Nanobody mutations against an HD/PDEase domain-containing protein from Hypocreales

The nanobody covered a patch of helices and loops in the C-terminal part of this HD/PDEase domain-containing protein, a surface mixing charged side chains with aromatic ones. All structures and binding outcomes here were computed, not measured.

Target sequence: MKRPLRQSLRRLVPEHPAALAALDIALSSLPHSIINHSFRVFLYAKAMNASSNEESLPTSPVKTIRIADHVLFVACILHDIGITEKYDSIARRFEVTSADEAANLLRSNGVDEDSIREAWLAISLHSSPGIAEYLPGTVGAMRKAIMAEFGAMDVPENELGEEERDLLLHGQDLERLDIETELGDAIVRQCRKSRTKAPSASWPGVMLRAFEQDPEHVGANKAFWDCS

Starting nanobody, numbered sequentially and not by an antibody scheme: QVQLVESGGGLVQAGGSLRLSCAASGYGLNNYNFGWFRQAPGKEREGVAAMSSTGRYTLYADSVKGRFTISRDKGKNTVYLQMDSLKPEDTATYYCAAGLSGFIMEFYNHWGQGTQVTVSS

Folding the sequences together gives this model.
């Protein structure tokens, strides 16, 4: 059964079959908190992409391409799909599972392979602090969007439209709904079932170890922000 | 901007009770986690209690568990700290705080001015 979607959020969805298909999957599979979180990440990622004013740093040797808004939307709306129960038996980290699902959907909708690769990388690396935010293009933008979502980075608000800014600031249609706790608990729940999803040098790994040291902690455990 | 105003502090005998209030105003209040912090003279500010934006999750310092209760009246946009079985070591300035990103002190970006609680032996 699909979750209802407010009209204000529907207007944010790019007019493309891939975006509509991804939205359908998200509304059928994700809790309300993660759906809203994913929309906020999309808005932040768009702002991060638009804020491309150059620092005086050298050009990065990492190749990147410009991806369309509907590809960015698919990456953002599905980036946490791997933490749902459907994927509990998959041995891969939820980030990789999410990336695989997004790539498969994009491919099925005729998106070019270079754009698919960019989206896959952005999703797979979104929880890689200290590396991913320095990558050019969508990978960096999406990592910075995650940092903004959890309070580790400011958003270039001048790159947001008036309606988008209102949604983020006032929160009426895009409420947070305890996302840090909801997401952190979902990750730990899944990793307790399959430790191969939680290698030592990973966000899930740090989260799982913190849980094991203090299972009675209510809410997101202390490690959430170390690696998010 | 979110504004926070504490009230309800005062002088109380050990074993007594107080209820602190934090009146919140501003936009998007339903998205905020709320916390109570305290600071005794010469000590670092420390967390006492926290409540998530939906009220579904609460957290208490070990030193106050079973004695203190955080609660919220969404209709009045007011957060409370009920303090029972008070001890002299609870003497401190108590601060209400609000933040979007969880319960870690560095992510609380709105703070009240504080209210003094003094517990005499």
């Amino acid at each position: 059964m699909k979750r209802p979607l407010r009209q204000s959020l529907r207007r944010l969805v790019p007019e493309h079959p891939a975006a509509l298909a991804a939205l359908d999957i998200a509304l059928s599979s994700l809790p309300h908190s993660i759906i809203n979180h994913s929309f906020r990440v999309f808005l932040y990622a768009k702002a991060m992409n638009a804020s491309s004013n150059e620092e005086s740093l050298p050009t990065s040797p990492v190749k990147t391409i410009r991806i369309a808004d509907h590809v960015l939307f698919v990456a953002c709306i599905l980036h946490d799909i791997g933490i749902t129960e459907k994927y509990d038996s998959i041995a891969r980290r939820f980030e990789v599972t999410s990336a695989d699902e997004a790539a498969n959907l994009l491919r099925s909708n005729g998106v070019d392979e270079d754009s698919i690769r960019e989206a896959w990388l952005a999703i797979s690396l979104h929880s890689s602090p200290g590396i991913a935010e320095y990558l050019p293009g969508t990978v960096g933008a999406m990592r910075k969007a995650i940092m903004a979502e959890f309070g580790a980075m400011d958003v270039p608000e001048n790159e947001l439209g008036e309606e988008e800014r209102d949604l983020l600031l006032h929160g009426q249609d895009l409420e947070r709904l305890d996302i840090e706790t909801e997401l952190g608990d979902a990750i730990v729940r899944q990793c307790r079932k399959s430790r191969t999803k939680a290698p030592s040098a990973s966000w899930p790994g740090v989260m799982l170890r913190a849980f094991e040291q203090d299972p009675e902690h209510v809410g997101a455990n202390k490690a959430f922000w170390d690696c998010s | 901007q979110v504004q926070l105003v504490e009230s309800g502090g005062g002088l109380v005998q050990a074993g007594g009770s107080l209820r602190l209030s934090c009146a919140a105003s501003g936009y998007g209040l339903n998205n905020y986690n709320f916390g109570w912090f305290r600071q005794a003279p010469g000590k670092e500010r420390e967390g006492v209690a926290a409540m998530s934006s939906t009220g579904r999750y609460t957290l208490y310092a070990d030193s106050v568990k079973g004695r203190f209760t955080i609660s919220r009246d969404k209709g009045k946009n007011t957060v409370y700290l009920q303090m029972d079985s008070l001890k002299p070591e609870d003497t401190a300035t108590y601060y209400c705080a609000a933040g979007l990103s969880g319960f870690i002190m560095e992510f609380y970006n709105h703070w009240g001015q504080g209210t003094q609680v003094t517990v005499s032996s």

At the start, the binder's CDR1 lay against target H170 and R176, CDR2 gathered around D178 and E182, and CDR3 reached F150, R176 and W225. This design served as the initial lead.

The first variant, N31->M in CDR1, ranked worse. Binder N31 had rested on target R176 and hydrogen-bonded to its backbone. Methionine's side chain cannot replace such a bond, which may have mattered in this design, but the variant had no reliable pose to inspect.

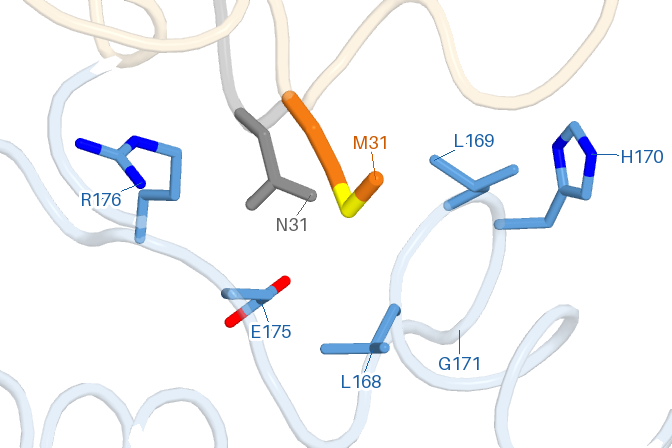
N31->M near target H170 and R176, with the old side chain gray, the new one orange and target residues blue. In every panel, a dashed line is a polar contact in that particular model; a bond that most other predictions lack is treated as absent in the text.

G28->S/N31->I/L100->I was inferior by the score. Binder G28 had only grazed target L169 and H170, while N31 and CDR3's L100 both held R176. No trustworthy pose emerged, and the blame could not be divided among the three mutations.

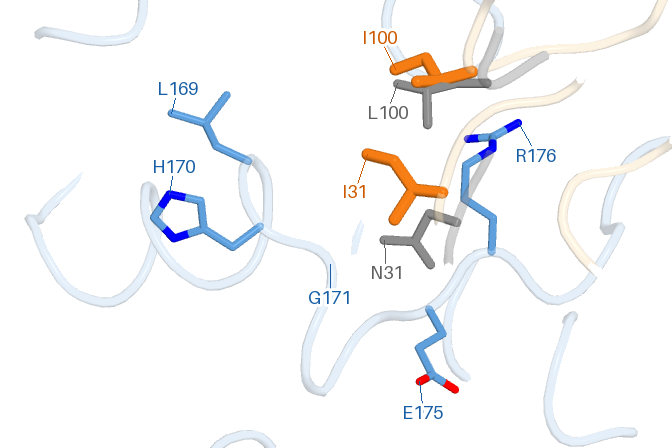
N31->I and L100->I near target L169, H170 and R176.

In CDR2, S52->K/S53->R/Y57->S also ranked worse. Both serines had hydrogen-bonded to target D178, and Y57 had lain across D178, T181 and G219 while bonding to E182. Positive charges might seem suited to this acidic patch, but long side chains probably could not reproduce the close serine bonds, and the aromatic ring was gone too. The pose was too uncertain to confirm either idea.

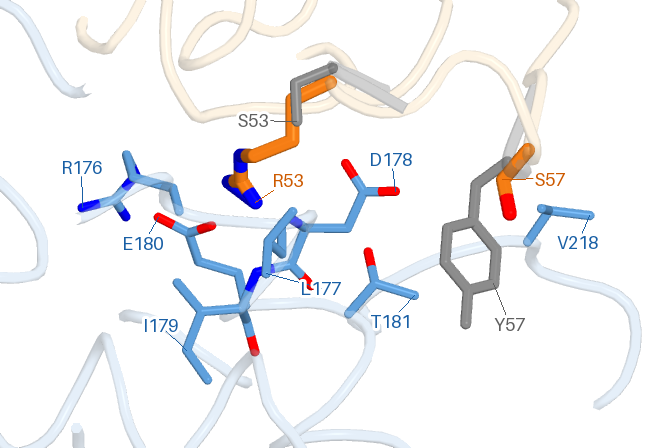
Y57->S and S53->R near target D178 and T181, with the variant laid onto the earlier design's pose.

G102->M in CDR3 ranked far better and became the current lead. The glycine had scarcely reached target E180 and W225, whereas M102 hydrogen-bonded to E180 through its backbone. Binder F103 gained packing against E180, and L100 against F150 and G151, although Y57 lost its bond to E182. Since the new bond came from the backbone, replacing a flexible glycine may have helped mainly by settling the loop.

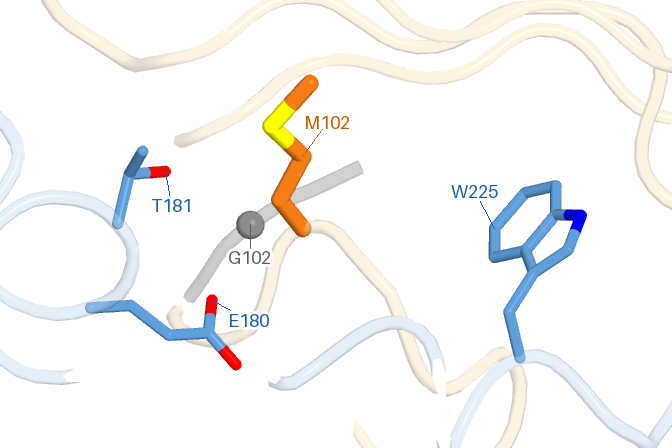
G102->M near target E180, T181 and W225.

F107->L, also in CDR3, was superior by the score and was carried forward. Phenylalanine in the current lead and leucine in the variant both sat against target A152, so the smaller hydrophobic group may simply have fitted more easily. Meanwhile, binder S53 traded its bonds to D178 for one to the L177 backbone, and T54 lost its backbone bond to D178. These contacts did not clearly explain the gain.

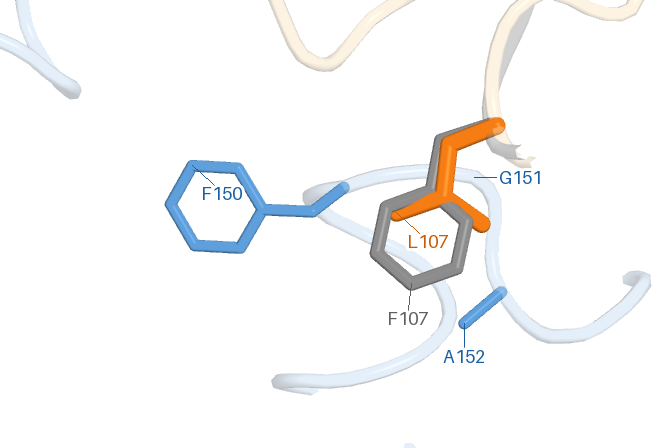
F107->L near target F150, G151 and A152.

With T54->H in CDR2, the design ranked far worse. The threonine had nestled against target L177 and D178 and hydrogen-bonded to D178. A bulky ring probably could not match that compact arrangement, though the variant's placement was unresolved.

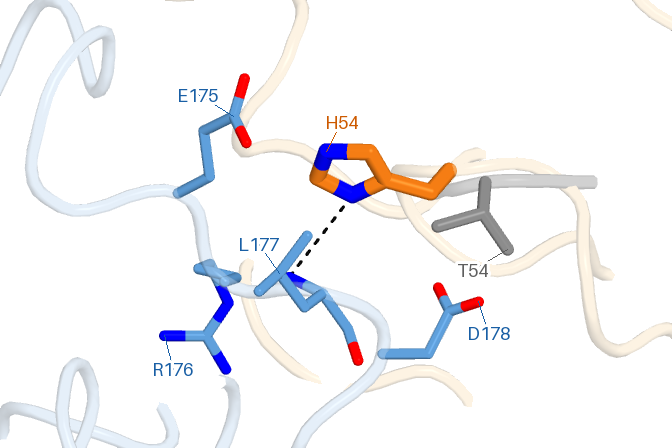
T54->H near target L177 and D178.

N31->M, now made in the current lead, ranked about the same and was not kept. Binder M31 gave up the hydrogen bonds to target R176 but packed against L169, G171 and R176. Elsewhere, T54 regained its backbone bond to D178, M105 met F224, and S53 lost its bond to L177. The improved CDR3 may have made the asparagine's bonds dispensable.

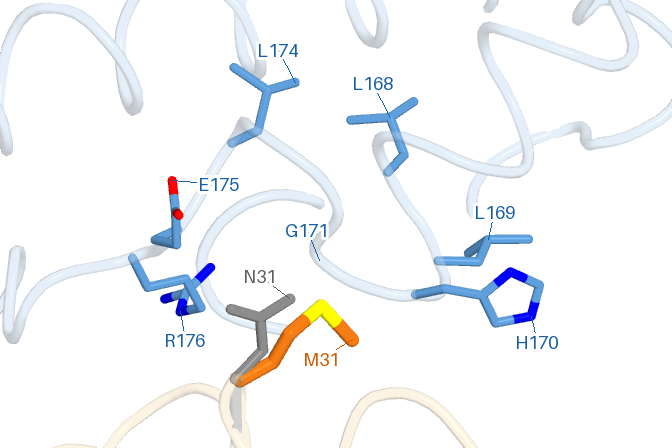
N31->M near target L169, G171 and R176.

N109->H in CDR3 left the score essentially level, so the current lead stayed. Asparagine had only brushed target G151, while histidine hydrogen-bonded to its backbone, and binder T54 again recovered its backbone bond to D178. Extra hydrogen bonds did not automatically improve predicted binding.

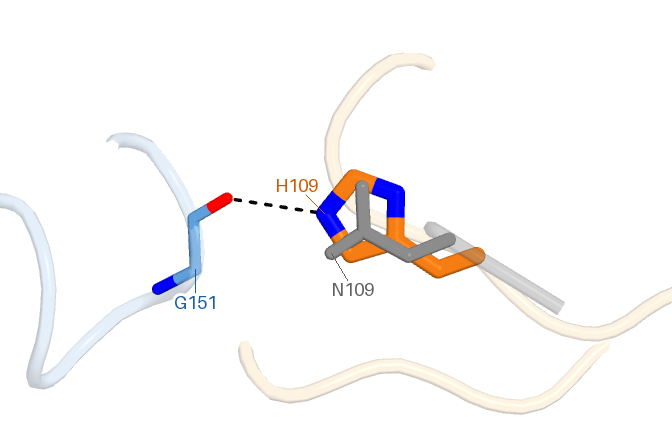
N109->H beside target G151.

Y27->K/L100->A/S101->Y was far inferior by the score. Binder K27 still lay on target H170. A100 kept F150 and the backbone bond to R176, but lost leucine's packing on G151 and R176. Y101 leaned on F150 and E180 in place of serine's hydrogen bond to E180. New bonds from binder N33 to E180 and S53 to D178 did not compensate. The CDR3 losses were plausible causes, but no mutation was isolated.

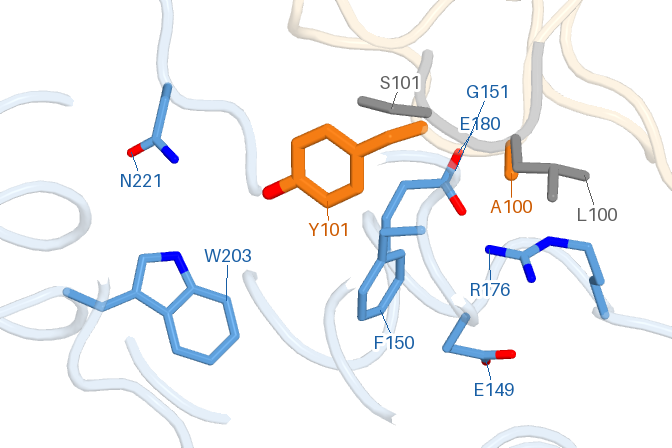
L100->A and S101->Y near target F150, G151, R176 and E180.

N31->M/F103->Y/I104->R ranked better, and all three mutations entered the current lead. Binder M31 packed on target L169 and R176. Y103 kept the ring's contacts with E180, N221 and K222, left G219, and added packing and a hydrogen bond to T181. R104 lay against F224 as isoleucine had, which arginine's long side chain allows. The tyrosine hydroxyl was an appealing explanation, especially as N31->M alone had been neutral in the same background, but the credit belonged to the set.

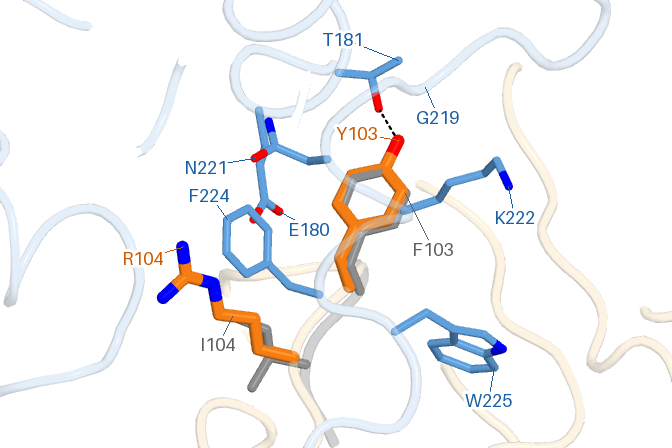
F103->Y and I104->R near target E180, T181, K222 and F224.

Y103->F/R104->I/N109->T ranked far worse. Binder F103 touched target E180 and A220, losing T181, N221 and K222, while I104 stayed on F224. In the current lead, N109 hydrogen-bonded to the G151 backbone, but threonine made no consistent contact. The drop fitted a role for the tyrosine, although the other two mutations could also have caused it.

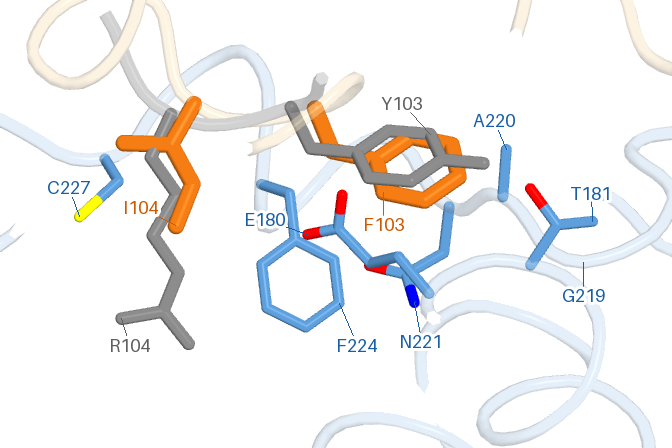
Y103->F and R104->I near target E180, T181, A220 and F224.

Back in CDR2, S53->Y was inferior by the score. The serine by now hardly touched target D178, and tyrosine added packing on L177. The contacts did not account for the decline, though a large ring may have been awkward in this turn.

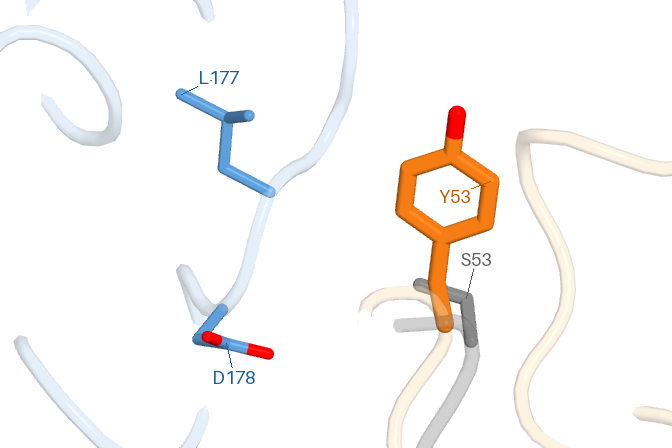
S53->Y beside target L177 and D178.

The neighbouring T54->N ranked far worse. Asparagine kept a hydrogen bond to target D178 but lost threonine's packing and backbone bond there. Together with the histidine result, this suggested that the position depended on threonine's compact shape as well as its polarity.

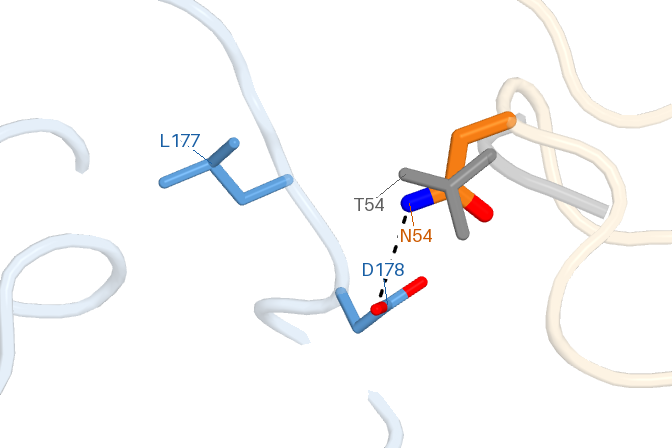
T54->N beside target L177 and D178.

L100->V in CDR3 proved far inferior by the score. Like alanine earlier, valine kept target F150 and the backbone bond to R176 but no longer packed on G151 or R176. Binder Y27 also lost L169, Y103 its packing on T181, and N109 its bond to G151. Leucine's reach apparently helped seat the wider interface.

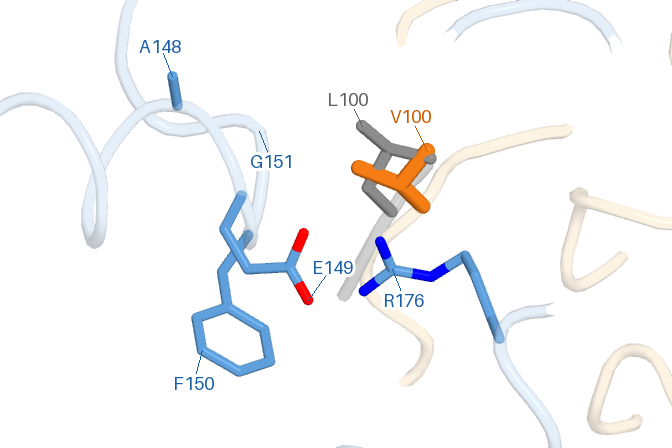
L100->V near target F150, G151 and R176.

The best design overall carried N31->M/G102->M/F103->Y/I104->R/F107->L. It ranked far better than the start and had a confidently predicted interface.

Final nanobody: QVQLVESGGGLVQAGGSLRLSCAASGYGLNMYNFGWFRQAPGKEREGVAAMSSTGRYTLYADSVKGRFTISRDKGKNTVYLQMDSLKPEDTATYYCAAGLSMYRMELYNHWGQGTQVTVSS

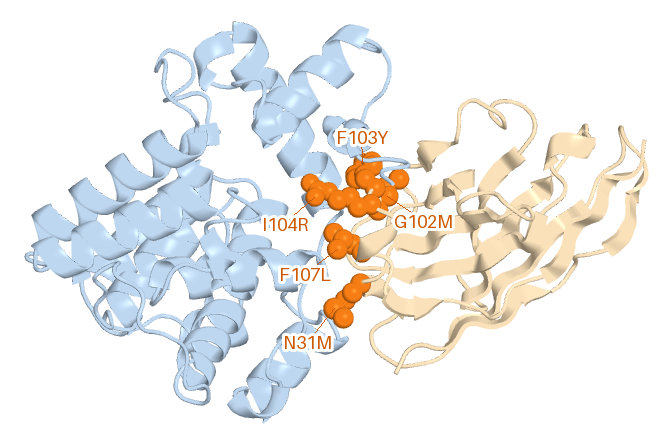
The whole final complex, with the target pale blue, the binder pale orange and side chains that differ from the start as orange spheres.

For this target, the predictions favored a CDR3 with leucine at 100 bridging target F150, G151 and R176, methionine over glycine at 102 with its backbone bonded to E180, and leucine over phenylalanine at 107 against A152. Binder Y103, bonded to T181, and R104, lying on F224, were favored as part of a group. In CDR2, the preference was for small hydroxyl side chains near target D178, above all T54. Binder S52, R56, Y57 and S101 supplied further polar contacts to the acidic D178, E180 and E182, though none was tested alone. Position 31 accepted methionine once CDR3 had improved, and 109 accepted histidine. The changes to avoid, by these predictions, were shortening L100, putting histidine or asparagine at 54, and crowding position 53 with a large side chain.